The target is a DUF4332 domain-containing protein from Spirulina, and the sequence shown may be just one domain of it. Its binding site is mostly helical, mixing nonpolar patches with positively charged side chains.

Target: MASFSSCTWAVEQLPGLPLAEANKMHTAGIKTTVDLLDLSRTPPQQAAIAHRLGIPLPSLRKWRAMADLARLPTVGCVHCGLLLHGGIASVQQLSQTPAHRLHAQLLRFHVATLQRRDLCPTIFEVQQWVSEAKTLSLAD

Starting design, a 73-residue minibinder: SELEELEEKYEKLIERAEKLIKEFGSDDFEFVAFILKRALEKKKERTLKDMKDIYEYAEDFVEFLVDFYGEYQ

Backbone model:
């Protein structure tokens, strides 16, 4: 039924991931966002991976959240960080979020940072993200 | 005034974010403190609505971060 495939990215494409942390991931065999997600499915796995990599658990959870969101084609690595600033940490959460509420929060973010409401993704783009999230959430 | 009350809220949220930096060790709380301080520094150049919007964003984001990071502590 779903007509799109989830996306996979090299971990170094995640916005804000320091090169040092990306290198640590590579040495542990984590090259892609799928690798990261596969090895961090549960809280114990997340803690174990963070400990093994020598990175703070909050940082690991942040990269995992972005990796999950980046699976959506219209989100990708371009918007996964923005979604986190909108209070969205997973595809499942996004699928249950009213698009107008998320869009309003993103407008506030753009006021707080750039003072450029015109740079915020449109309500139509946000609706598309939510729609893709509903589709992918059913497949998970 | 309404602006003065809002500024007091800013200061309290900044203080909270700075404590949360120590507790969680996350750059996200540093970011929250930064945007709030910057907004206060530039308050004469902003509308009251923008100052409210910035505060509402920051408050919601702090609560999200506390829930997100606290879930595994």
């Amino acid at each position: 039924m779903a007509s799109f495939s989830s996306c996979t990215w090299a971990v170094e494409q995640l916005p804000g991931l320091p090169l040092a942390e990306a290198n640590k991931m590579h040495t542990a065999g984590i090259k892609t966002t799928v690798d990261l997600l596969d090895l961090s499915r549960t809280p114990p796995q997340q803690a174990a991976i963070a400990h093994r990599l020598g990175i703070p658990l909050p940082s690991l959870r942040k990269w995992r959240a972005m990796a999950d969101l980046a699976r959506l084609p219209t989100v990708g690595c371009v918007h996964c960080g923005l979604l986190l600033h909108g209070g969205i940490a997973s595809v499942q959460q996004l699928s249950q979020t009213p698009a107008h509420r998320l869009h309003a929060q993103l407008l506030r973010f753009h006021v707080a940072t750039l003072q450029r409401r015109d740079l915020c993704p449109t309500i139509f783009e946000v609706q598309q993200w939510v729609s893709e999230a509903k589709t992918l959430s059913l497949a998970d | 005034s309404e602006l003065e009350e809002l500024e007091e809220k800013y200061e309290k949220l900044i203080e909270r974010a700075e404590k949360l930096i120590k507790e969680f060790g996350s750059d996200d709380f540093e970011f929250v403190a930064f945007i709030l301080k910057r907004a206060l520094e530039k308050k004469k150049e902003r509308t009251l609505k923008d100052m409210k919007d910035i505060y509402e964003y920051a408050e919601d984001f702090v609560e999200f971060l506390v829930d997100f990071y606290g879930e595994y502590q």

The site runs from target P58, R61 and K62, past L84 through A89, to the stretch from Q105 to R117. The binder faces it mainly with its third helix. All structures and binding effects here are computed, and only experiments could confirm them. Each design applies its swaps to the current lead, the best binder so far.

## Design 1: F61L and F64S

What happens when two phenylalanines in the binder's third helix shrink through F61L and F64S?

Prediction: Affinity falls sharply in the model. F61 rests against target H85, while F64 covers target L84, G87, I88 and A89. L61 only grazes its neighbors, and S64 keeps just G87. Lost nonpolar contact is the likely cost, though either swap could be responsible.

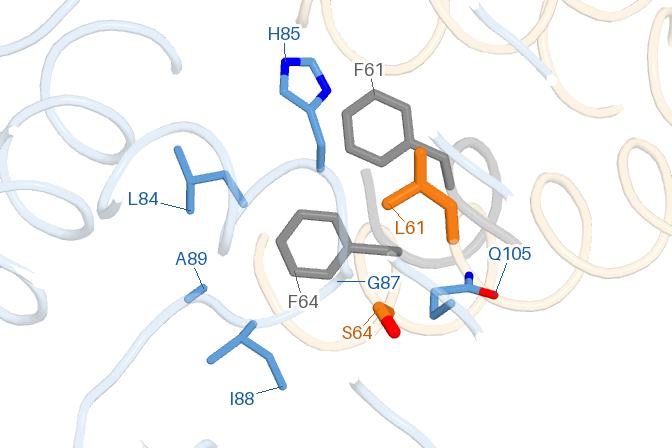
F61L and F64S near target L84, H85 and G87, with old side chains gray, new ones orange and target residues blue. Dashes in these pictures mark polar contacts in a single prediction; a bond that most other predictions lack is treated as absent in the text.

## Design 2: S26R

How does the binder respond to S26R, which puts arginine in a loop?

Prediction: The modelled interface improves. S26 has no lasting target contact, whereas R26 lies against target P58 and hydrogen-bonds to target S59. Its reach apparently outweighs the nearby positive charge of target K62. This design becomes the current lead.

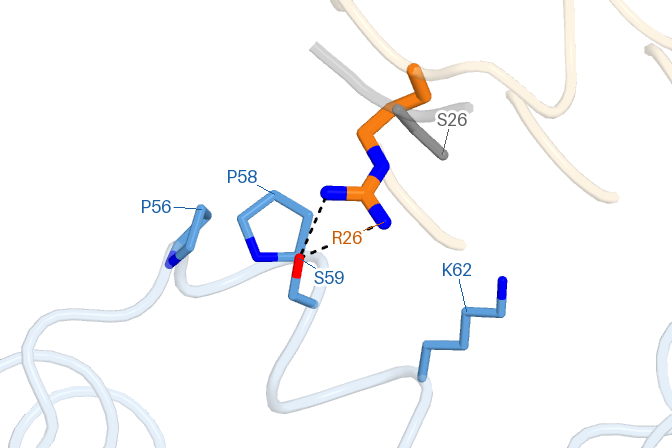
S26R near target P58, S59 and K62.

## Design 3: F68I

Can isoleucine stand in for a ring late in the third helix, as F68I?

Prediction: The swap is predicted to diminish binding. F68 nestles among target R61, K62, A65 and A89, but I68 retains only a backbone hydrogen bond to R61. Isoleucine, which branches close to the backbone, seems poorly shaped to reach this surface.

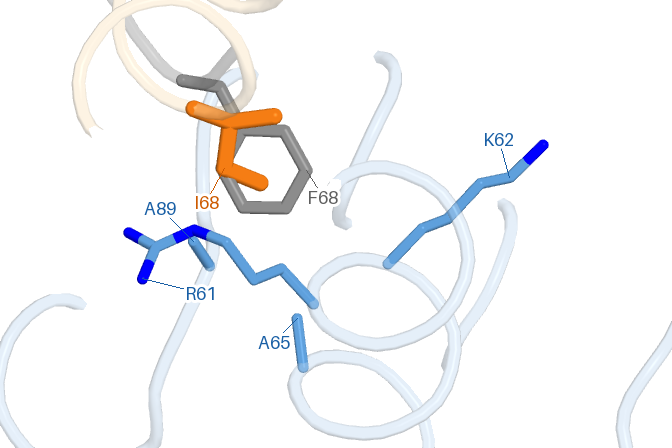
F68I beside target R61, K62, A65 and A89.

## Design 4: F31Y and Y57L

What follows from pairing F31Y in the second helix with Y57L in the third?

Prediction: The modelled interface deteriorates badly, and the binder cannot be placed reliably. In the current lead, F31 touches target H85, F109 and T113, while Y57 hydrogen-bonds to H85 and leans on target Q105, R108 and F109. Either the added hydroxyl or the missing ring might upset this shared patch.

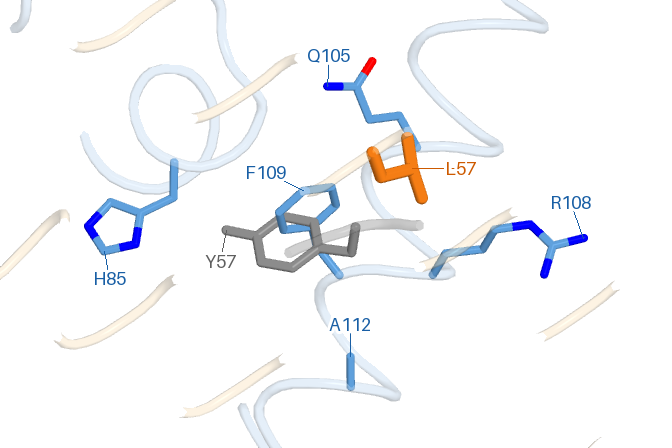
Y57L with target H85, Q105, R108 and F109.

## Design 5: K22E and I54V

What do K22E in the first helix and I54V in the third do together?

Prediction: The pair is predicted to boost binding. Binder position 22 makes no stable target contact either way. V54 keeps I54's contact with target A112 but gives up V111, and binder R38 picks up target L114. These changes do not clearly explain the gain. Both swaps carry forward into the current lead.

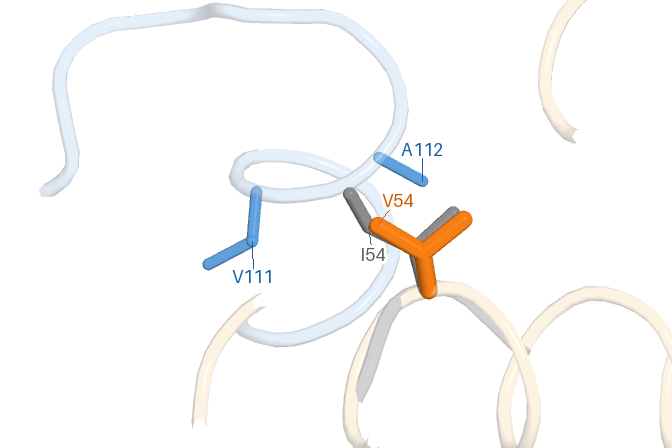
I54V next to target V111 and A112.

## Design 6: F68L

How does leucine fare at position 68, with F68L?

Prediction: Modelled affinity is essentially unchanged. L68 still lies against target R61 and K62, although F68's contacts with A65 and A89 go. Isoleucine loses all of that packing, so reach may matter more here than aromaticity. The current lead keeps F68.

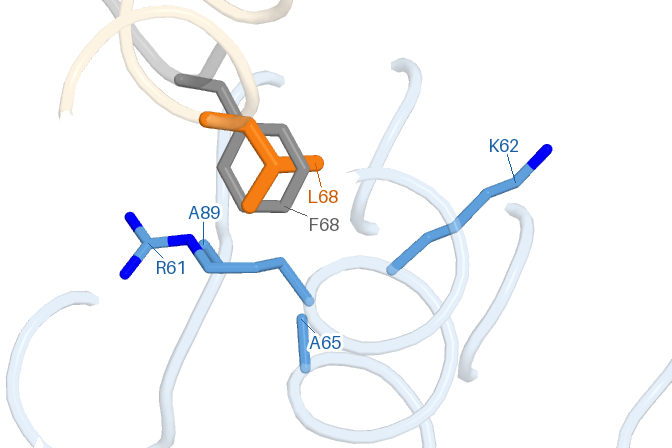
F68L beside target R61, K62, A65 and A89.

## Design 7: K49E and D60N

What comes of altering charges along the third helix with K49E and D60N?

Prediction: Modelled affinity rises. D60 hardly meets target Q105, whereas N60 packs against it and forms a hydrogen bond, as amides readily do with each other. Position 49 has no persistent contact before or after, though glutamate may suit the positive surroundings. The swaps cannot be credited separately, and both join the current lead.

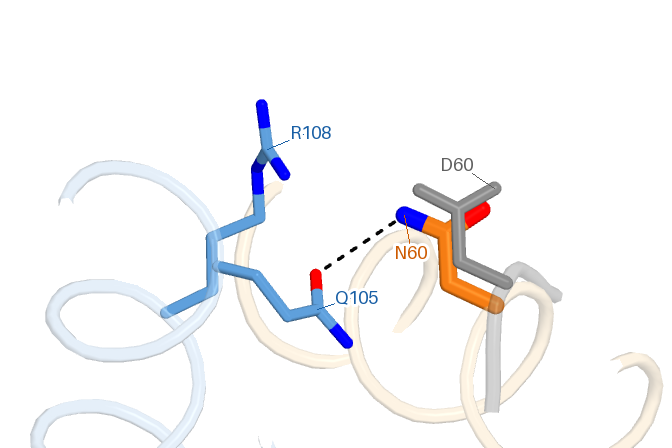
D60N near target Q105 and R108.

## Design 8: D50P

What is the effect of D50P, a proline early in the third helix?

Prediction: Computed affinity is much lower. D50 sits against target V111 and forms a salt bridge with target R117. P50 loses the bridge and only brushes V111, while binder R46 lets go of target Q115. Both the missing charge and proline's constrained backbone could contribute.

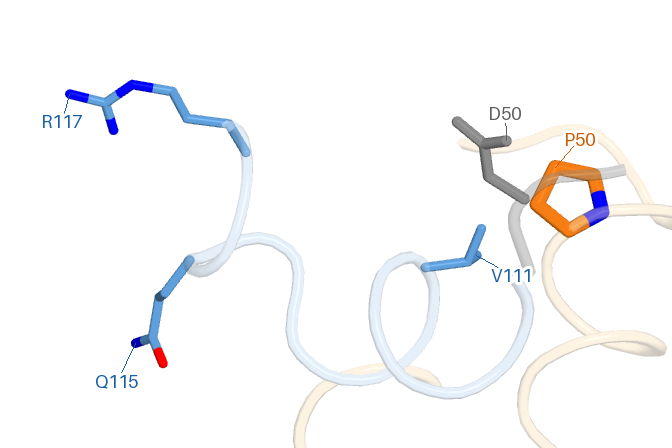
D50P near target V111, Q115 and R117.

## Design 9: Y57D and G70Q

How does the binder behave with Y57D in the third helix and G70Q in its tail?

Prediction: Expected affinity drops steeply, and no dependable binding arrangement emerges. G70 has no regular target contact, whereas Y57 hydrogen-bonds to target H85 and covers R108, F109 and A112. Replacing that broad ring with a short, charged group is the likelier cause, though it is not isolated.

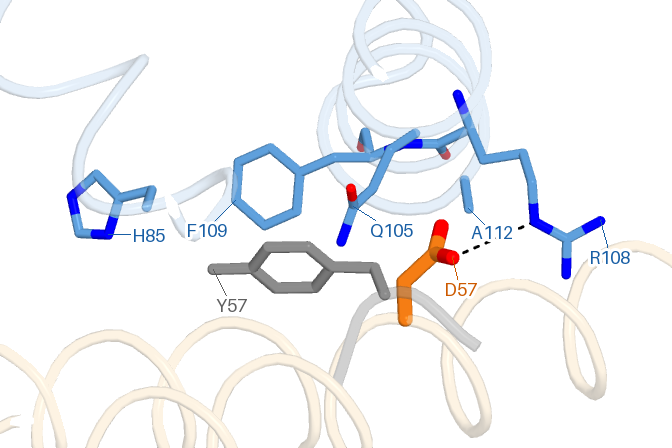
Y57D with target H85, R108, F109 and A112.

## Design 10: F64Y

What difference does one added hydroxyl make in F64Y?

Prediction: The modelled interface deteriorates greatly, and the binder shifts position. Y64 holds none of F64's contacts with target L84, G87, I88 and A89, and binder D28 loses its salt bridge to target K62. The patch may have neither room nor a partner for the hydroxyl.

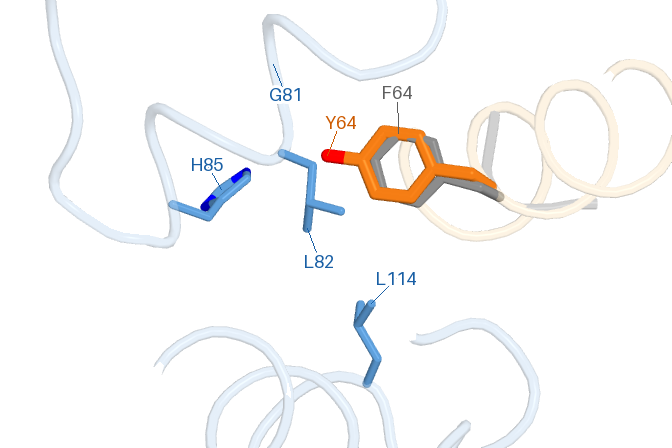
F64Y with the two designs superimposed, near target G81, L82, H85 and L114.

## Design 11: Y57F

And what about removing a hydroxyl, with Y57F?

Prediction: Affinity is lower in the model. F57 still covers target R108, F109 and A112, but merely touches target H85, to which Y57 hydrogen-bonds. Binder F31 and I35 also lose contacts. The hydroxyl seems to help seat this region, and the ring alone is only a partial substitute.

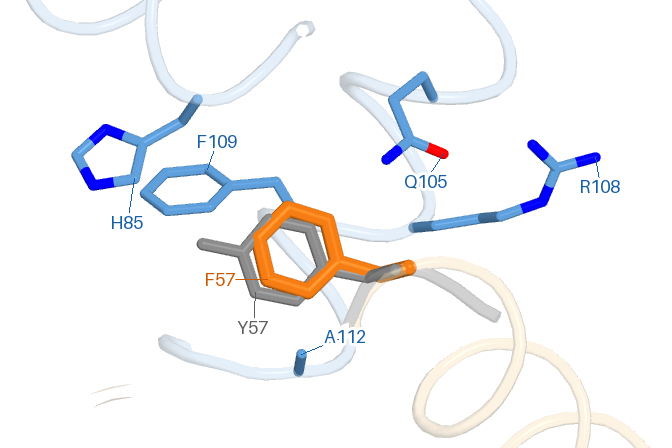
Y57F with target H85, R108, F109 and A112.

## Design 12: E45A and F64L

Where does E45A, at the end of the second helix, take the binder when combined with F64L?

Prediction: Computed affinity falls a long way. A45 loses only E45's faint contact with target Q115, though binder R46 also drops its hydrogen bond there. L64 keeps target L84 and G87 but misses I88 and A89, suggesting that leucine covers too little of the patch.

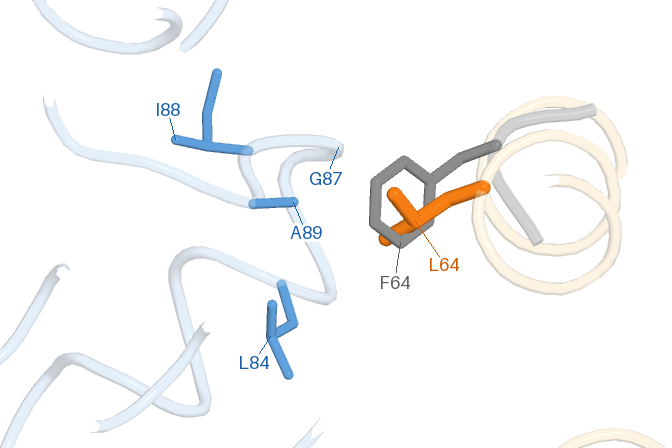
F64L against target L84, G87, I88 and A89.

## Design 13: Y69M

What happens when Y69M puts a flexible chain at the end of the third helix?

Prediction: The swap is predicted to diminish binding severely. Y69 rests on target P58, while M69 only skims P58 and R61. Binder I35 also leaves target A112 and T113. Aromatic rings stack well on proline, which methionine probably cannot match here.

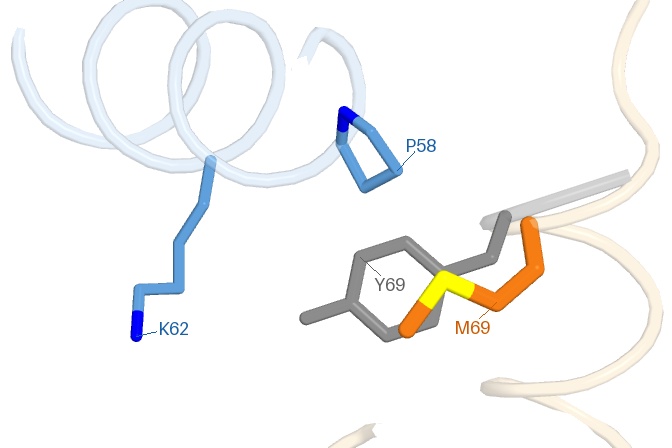
Y69M near target P58 and K62.

## Design 14: R46Y and F64L

How does F64L perform alongside the loop swap R46Y?

Prediction: Modelled affinity is far lower. R46 touches and hydrogen-bonds to target Q115, but Y46 just grazes target L114. L64 again misses target I88 and A89. That repeat points toward F64L, yet both designs containing it also lose the Q115 hydrogen bond, so the cause remains uncertain.

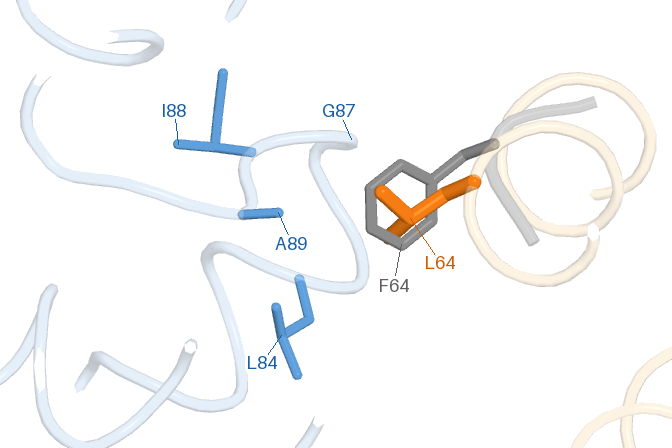
F64L against target L84, G87, I88 and A89.

## Design 15: D28Y

What does D28Y do at the start of the second helix?

Prediction: The modelled interface deteriorates drastically, leaving the binder's placement uncertain. D28 forms a salt bridge with target K62, which neutral tyrosine cannot do. That bridge comes and goes among earlier leads, so the ring's bulk may also be to blame.

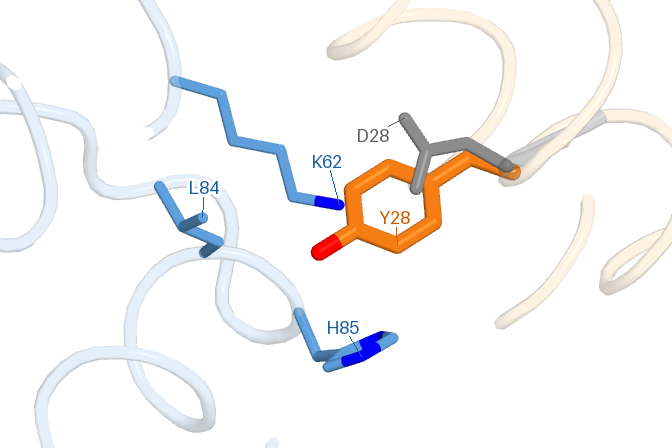
D28Y with the two designs superimposed, near target K62, L84 and H85.

## Design 16: R26S and N60D

What results from restoring two starting residues with R26S and N60D?

Prediction: Expected affinity falls. S26 gives up R26's hold on target P58 and S59, and D60 loses N60's hydrogen bond to target Q105. This agrees with the earlier gains, without separating the two contributions.

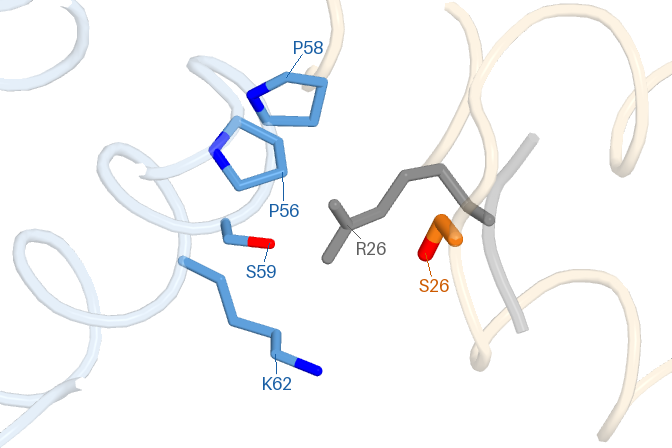
R26S near target P58, S59 and K62.

## What this target wants

Design 7 is the best overall, carrying K22E, S26R, K49E, I54V and D60N. Its predicted affinity is far higher than the starting design's, and its interface is modelled with confidence.

Final design: SELEELEEKYEKLIERAEKLIEEFGRDDFEFVAFILKRALEKKKERTLEDMKDVYEYAENFVEFLVDFYGEYQ

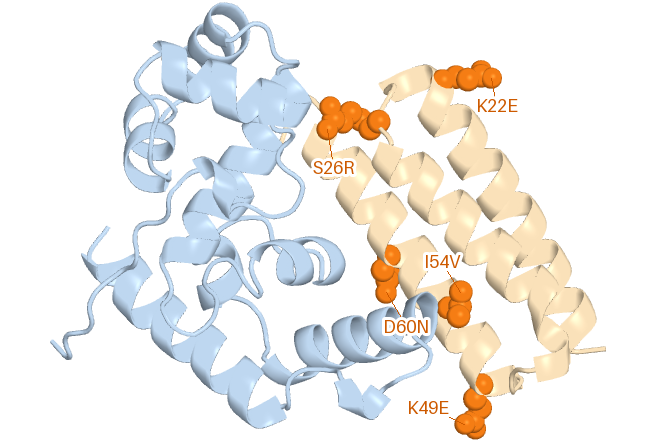
The whole final complex, with the target pale blue, the binder pale orange and side chains that differ from the start as orange spheres.

The predictions favor a row of rings along the binder's third helix, each matched to its patch. Position 57 prefers tyrosine, with its ring on target R108, F109 and A112 and its hydroxyl available to H85. Position 64 prefers phenylalanine across target L84, G87, I88 and A89, and position 69 prefers tyrosine on target P58. Position 68 accepts phenylalanine or leucine against target R61 and K62. Binder F31 and F61 meet target H85, though neither is tested alone.

Around these rings, the models favor aspartate at binder positions 28 and 50, facing target K62 and R117, and arginine at 26, reaching target P58 and S59. Binder N60 and R46 hydrogen-bond to target Q105 and Q115, with support only from paired swaps. Binder D53 and E56 add salt bridges to target R117 and R108 but are never varied.

The predictions argue against tyrosine at binder positions 28 or 64, proline at 50, phenylalanine at 57, isoleucine at 68 and methionine at 69. Every design that puts a smaller, nonaromatic side chain at 57 or 64 also has much lower predicted affinity, although each includes a second swap.